Designing a nanobody against a Rhizophagus P-loop hydrolase

The target is a P-loop containing nucleoside triphosphate hydrolase protein from Rhizophagus: MSDARFQMLYAGHLMDRNTNSVDDPRVQHFKPDAWQVEVLDVIDKDESALLCCPTSSGKTFISYYAMEKVLKESDDGILIYVSPTKALVNQVTAEVYGRFEKSYDHGDKSTWGIYTREYRENHDKCQILITIPQMLETLILSPERASWARNIKRIIFDEIHMIGSEGGEFYDRLLLLSKSIPILALSATVGNPEPFNEWIAKSREARKQRMKLIITKKRFSDLQQYVYLPKFPLTKTATK

The starting nanobody, numbered sequentially like the target: EVQLVESGGGLVQAGGSLRLSCVASGINVSNSPLAWYRQPPGNERDWVATILKKRIFYADSVKGRFTVSRDNAKNTLYLQMNSLEPEDTATYYCWDIRRDIWGQGTLVTVSS

Backbone model:
């Protein structure tokens, strides 16, 4: 019947007084929440942020906005999406492929590419690279890729809370290696987000880039609206 | 205007097969990015597969068992589901990714 957006519309509307949702010309299919507008501003200013959002759908919308910006600005700019799992690599790739239709005037460029241990496709000719932390480190450290690396306009680190856990050491190194590149660090939960954001920001001070901390609460929203189906948009309710 | 209408759902025994159809109007299935999603009872929608032109992506959970195809003359997208398991029980939706339009869904129940 209804999915999680139902809770948002049902209770959030009555409790939030609609003060958190606004019209924004950057978003055509729904009214974004204040935190979403704040993240869009960060993206537009080529700044960095840690976003603590409990749902994947709110983070997915933000990722697509950042991808679209890079695709529209040039044929050579690169956005890298770092996924913690291979299951998300395929899904994100399929959505990039379906959402962004772009024709290139010269050469055999692609909107999307995959670079994992087991599978590589379009990775050397794409604008949106979907990869995992270990493989990205290999690409950035390669001397023959220096000109490629200069075209990286943004890196999105999904599930950044993995830093400090087993297997998370790649995130530590990637944050250092990418200190000159705007990032979006996405997390579902962080017990102490302010010290974590401060740690990230300190590593990036050499470039004087600001590292914003954006924390969302699960009072409305969030959530699934976007992607949106239920109702909101257009499509959520694809049928209604 | 674009419409997507799913059909072919029903009750099937574990290990069985079923073919779902998504009839499109207002777009051409041959060059539109289309996806299959499913929503198990009480759960969120899960991605199943995506097709655009000759490229098809599958979720790991269905790879090797499910096949996406289309019939351009009938403007229809198919999902052939083989070796069905009770975990495949869900309402299956067809989605036009670029236009963000969903069909009404068709229920598949796999009994053990």

Nothing here was measured; all structures and effects on binding are model predictions.

Problem: Does Thr50Ile cost us any predicted binding?

Solution: Yes, a great deal. The binder's Thr50, in CDR2, rests against Ala94 on a target helix. With isoleucine, the model cannot place the binder reliably. The larger side chain may crowd this spot, so threonine stays.

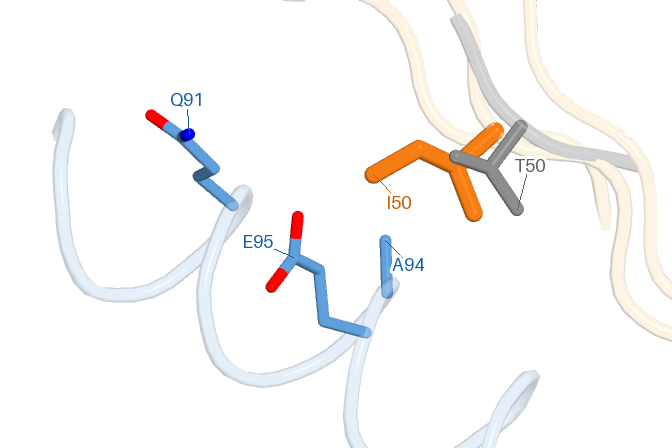
Thr50Ile (old side chain gray, new orange) overlaid on the earlier pose, near target Gln91, Ala94 and Glu95 (blue). In every panel, a dashed line is a polar contact in that particular model; the text follows the consensus of the predictions, so the two can differ.

Problem: Is Pro33Asp predicted to strengthen or weaken binding?

Solution: To weaken it greatly. Pro33, in CDR1, lies against target Gly98, and the variant has no dependable docking position. Glycine offers no side chain to pair with a charge, so proline's nonpolar ring probably suits it better. Proline stays.

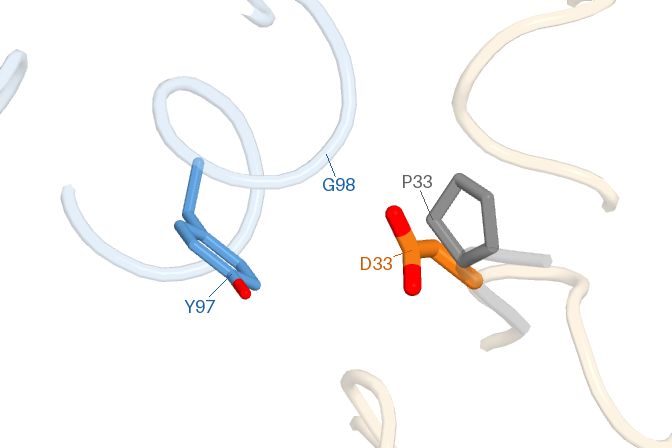
Pro33Asp near target Tyr97 and Gly98.

Problem: Which direction does predicted binding move with Phe57Ile?

Solution: Sharply downward. Phe57, in CDR2, covers target Thr93, Ala94, Tyr97 and Trp112. The isoleucine variant's placement is uncertain, perhaps because a short, branched chain cannot span that patch as a flat ring does. We keep phenylalanine.

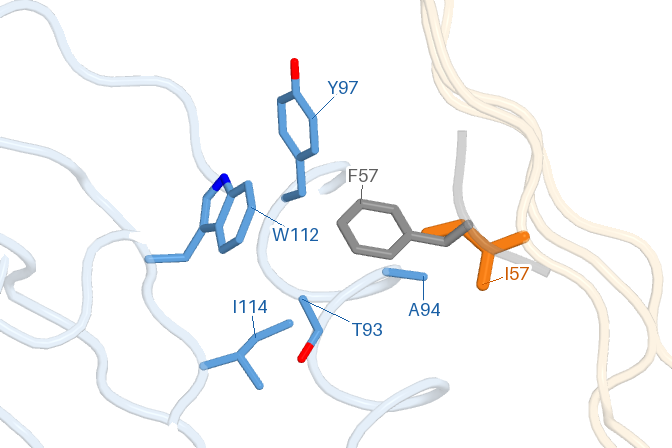
Phe57Ile near target Thr93, Ala94, Tyr97, Trp112 and Ile114.

Problem: Is any modelled binding lost with Trp95Met?

Solution: No, it gains binding. The binder's Trp95, in CDR3, leans on target Glu95, whereas methionine only grazes target Arg99. The binder repositions, and its Asp100 forms a salt bridge with that arginine. Removing the bulky ring may let it settle more comfortably. Met95 enters the working design.

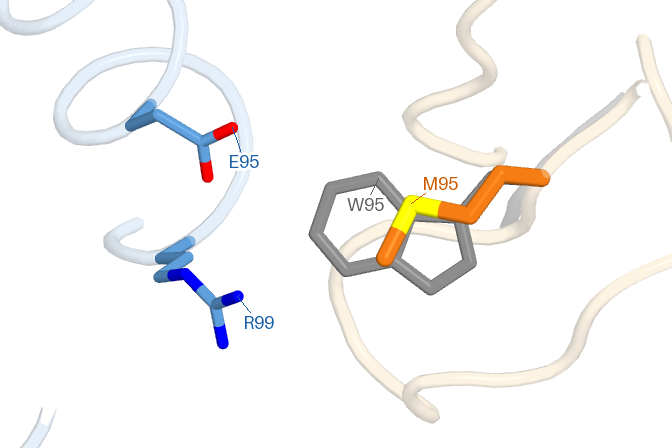
Trp95Met near target Glu95 and Arg99.

Problem: Should we expect Leu52Ile to strengthen or weaken binding?

Solution: To strengthen it. Leu52, in CDR2, touches target Tyr97 and makes a backbone hydrogen bond to it. Isoleucine drops the bond but meets Ala94 and Gly98 as well as Tyr97. As the binder moves, its Trp47, Arg55 and Phe57 lose touch with target Ala94, Tyr97 and Trp112, respectively. This mixed exchange does not clearly explain the gain. Ile52 is carried forward.

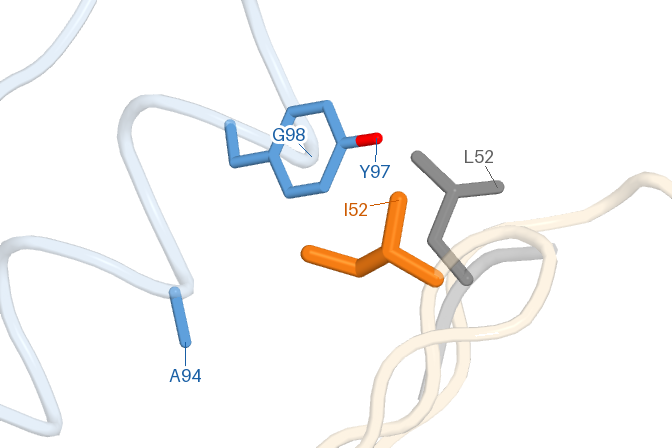
Leu52Ile near target Ala94, Tyr97 and Gly98, with the old binder overlaid on the new pose.

Problem: Which way does computed binding go with Arg98Lys?

Solution: It stays about flat. The binder's Arg98, in CDR3, lies against target Glu101, forms a salt bridge with it and hydrogen-bonds to the backbone of target Gly98. Lysine, in an adjusted pose, keeps only the salt bridge, suggesting that the charge pair matters most. The working design retains arginine.

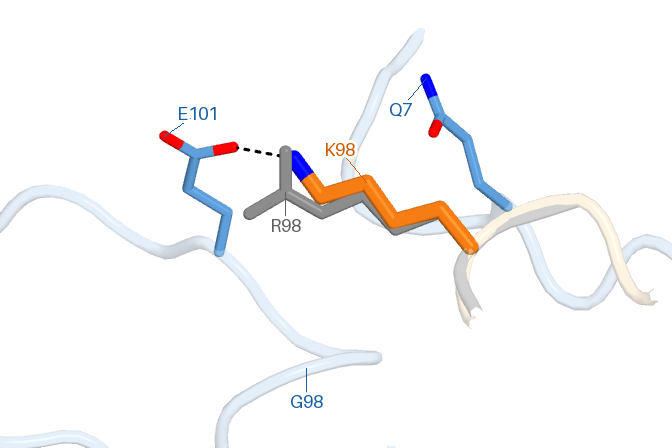
Arg98Lys near target Gln7, Gly98 and Glu101, with the old binder overlaid on the new pose.

Problem: Does Phe57Met carry a predicted cost in binding?

Solution: Yes, binding drops. Phenylalanine now contacts target Thr93, Ala94 and Tyr97, but methionine reaches only Ala94. The binder also moves, and its Arg55 loses a hydrogen bond to target Tyr119. Given the isoleucine result, greasiness alone seems insufficient here, and Phe57 stays.

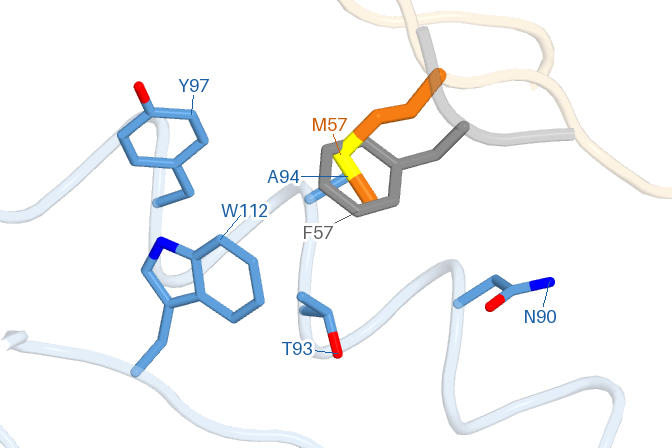
Phe57Met near target Asn90, Thr93, Ala94, Tyr97 and Trp112.

Problem: Is the Arg55Pro variant predicted to bind more strongly or more weakly?

Solution: Far more weakly. Arg55, in CDR2, lies along target Trp112, hydrogen-bonds to Tyr119 and forms a salt bridge with Glu121. The proline variant yields no trustworthy complex. Proline lacks arginine's reach and charge and may also distort the loop, so we set it aside.

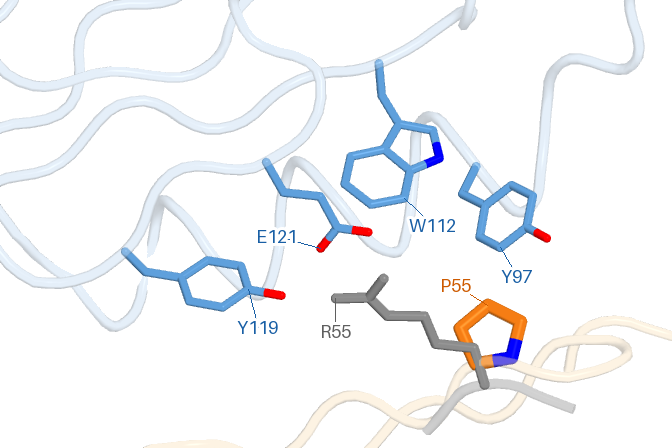
Arg55Pro overlaid on the earlier pose, near target Tyr97, Trp112, Tyr119 and Glu121.

Problem: Where does Arg98Asn take predicted binding?

Solution: Steeply downward. The binder shifts, and asparagine merely brushes target Gly98 and Arg99, losing the backbone hydrogen bond and the salt bridge to Glu101. Since lysine is tolerated, a long, positive side chain appears to be the requirement. Arg98 remains.

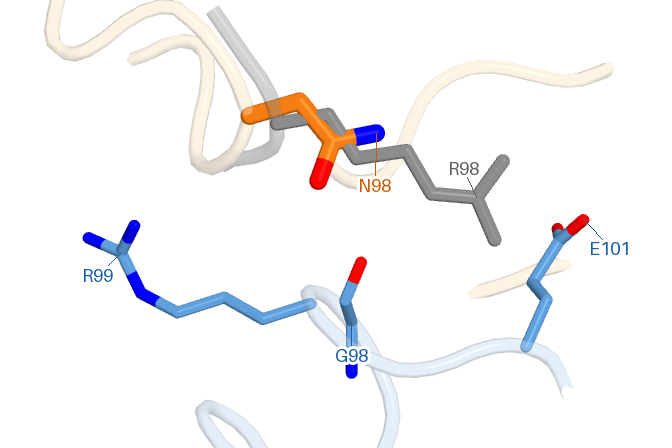
Arg98Asn near target Gly98, Arg99 and Glu101.

Problem: Do we give up any computed binding with Arg55Tyr?

Solution: Yes, a lot. Tyrosine rests on target Tyr97 but abandons arginine's contacts with Trp112, Tyr119 and Glu121. In the altered pose, the binder's framework Lys63 hydrogen-bonds to Tyr119 instead. That apparently cannot compensate for the missing charge pair, and arginine stays.

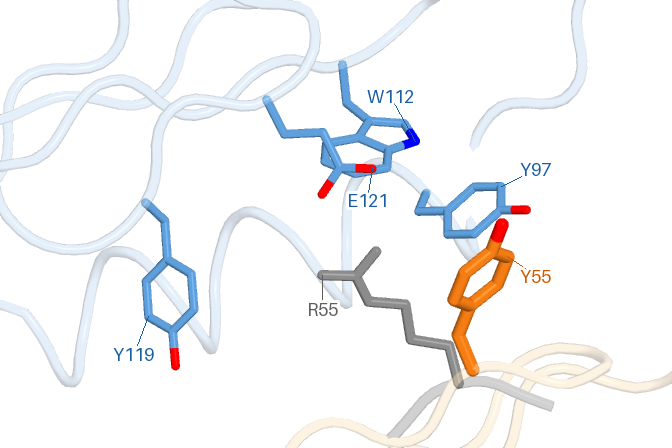
Arg55Tyr near target Tyr97, Trp112, Tyr119 and Glu121.

Problem: Is Ile52Ala expected to strengthen or weaken binding?

Solution: To strengthen it. Isoleucine touches target Ala94, Tyr97 and Gly98, while alanine keeps only Tyr97. The binder resettles, so that its Lys53 lies against Tyr97 and hydrogen-bonds to that residue's backbone, and its Trp47 regains Ala94. In exchange, binder Tyr37 and Arg55 lose their hydrogen bonds to target Glu95 and Tyr119, and Phe57 leaves Thr93. A small side chain may help by letting its neighbors approach the helix. Ala52 joins Met95 in the working design.

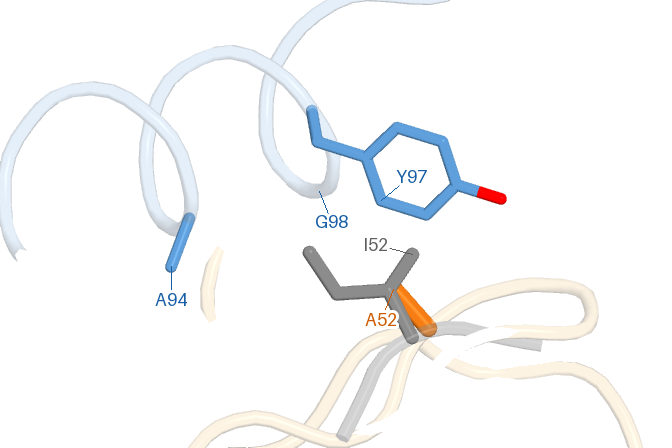
Ile52Ala near target Ala94, Tyr97 and Gly98.

Problem: In which direction does Arg99Asn move modelled binding?

Solution: Neither way, to any real extent. The binder's Arg99, in CDR3, makes only glancing contact with target His29. Asparagine gains a backbone hydrogen bond there, but the binder moves and its Arg98 loses the bond to target Gly98. The changes may offset each other, and we keep arginine.

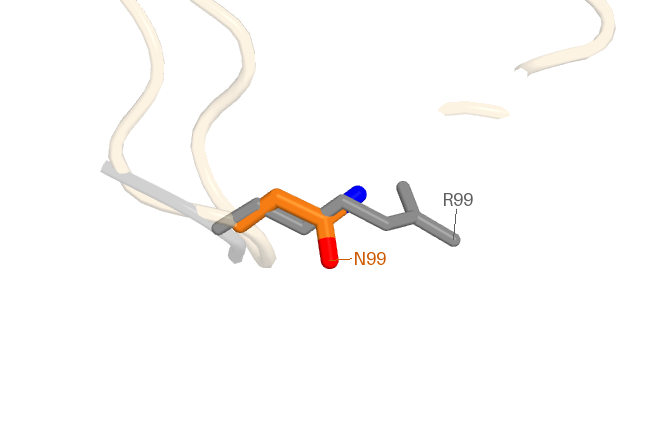
Arg99Asn with the old binder overlaid on the new pose, and no target residue close enough to draw.

Problem: Does Asp100Thr cost anything in predicted binding?

Solution: No, binding roughly holds. Asp100, in CDR3, forms a salt bridge with target Arg99, which threonine only skims in a shifted pose. The bridge therefore looks dispensable, and may not be why Trp95Met helps. With nothing gained, aspartate stays.

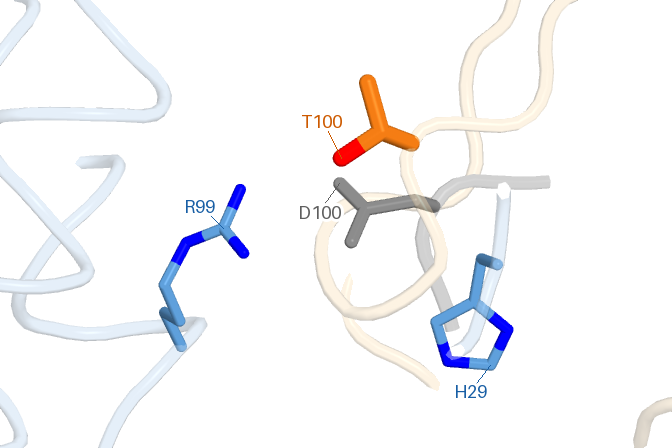
Asp100Thr near target His29 and Arg99.

Problem: Does the model predict stronger or weaker binding for Arg55Ile?

Solution: Much weaker. Arginine now contacts target Tyr97 and Trp112 and pairs with Glu121. Isoleucine keeps only Tyr97, although the repositioned binder recovers the hydrogen bond from its Tyr37 to target Glu95. Like proline and tyrosine, isoleucine cannot offer Glu121 a positive charge, a likely common cause of the losses. Arg55 is retained.

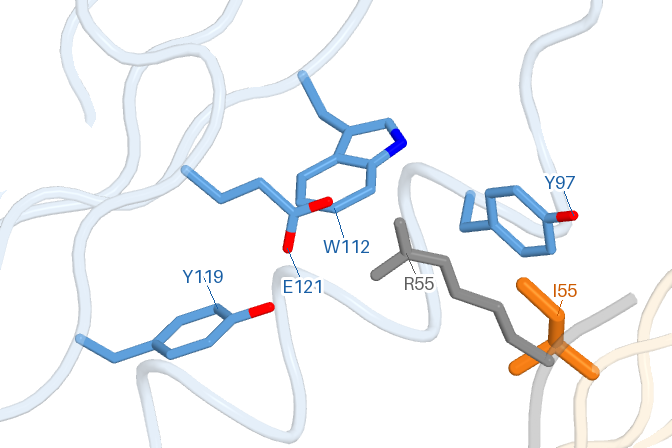
Arg55Ile near target Tyr97, Trp112, Tyr119 and Glu121.

Problem: Which way does predicted binding move with Pro33Thr?

Solution: Downward. Threonine keeps proline's contact with target Gly98 and adds a hydrogen bond to its backbone. The binder shifts, its Tyr37 bonds to target Glu95, and its framework Asp60 trades a salt bridge with target Lys86 for a hydrogen bond to Asn90. The contacts do not settle the cause, but with aspartate also faring poorly, proline's rigid, nonpolar ring may matter. Pro33 stays.

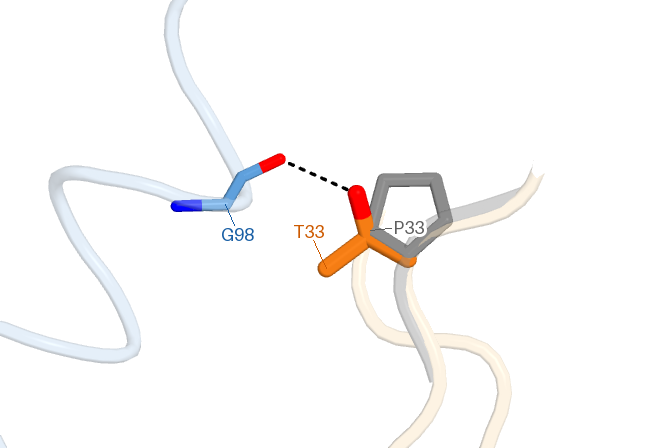
Pro33Thr near target Gly98, with the old binder overlaid on the new pose.

The best design overall is Trp95Met + Leu52Ala, the latter reached by way of isoleucine. It is predicted to bind far better than the start, with a confidently modelled interface.

Its sequence is: EVQLVESGGGLVQAGGSLRLSCVASGINVSNSPLAWYRQPPGNERDWVATIAKKRIFYADSVKGRFTVSRDNAKNTLYLQMNSLEPEDTATYYCMDIRRDIWGQGTLVTVSS

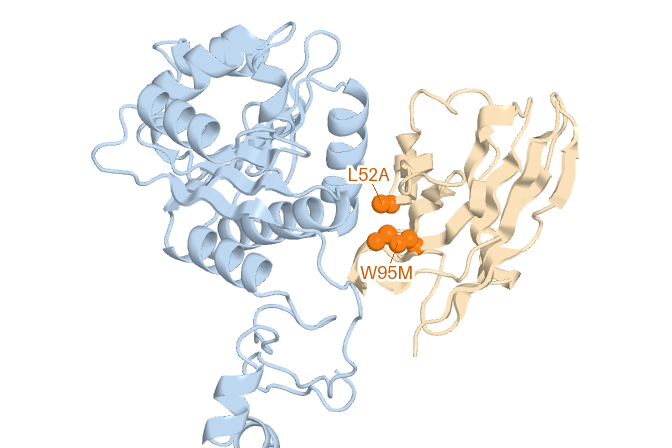
The final complex, with the target pale blue, the binder pale orange and side chains that differ from the start as orange spheres.

For this target, the predictions favor a close fit along the helix bearing Ala94, Tyr97 and Gly98. On the binder, that means proline at 33, threonine rather than isoleucine at 50, and an aromatic ring at 57. They prefer less bulk at two positions, with alanine at 52 and methionine at 95. Framework Trp47 and CDR2 Lys53 also meet this helix, though neither was varied.

The predictions also favor long, positive side chains facing two target glutamates: arginine at binder position 55 for Glu121, and arginine or lysine at 98 for Glu101. Binder positions 99 and 100 look more forgiving. The substitutions to avoid are those that neutralize 55 or 98, put a polar group at 33, add bulk at 50 or remove the ring at 57.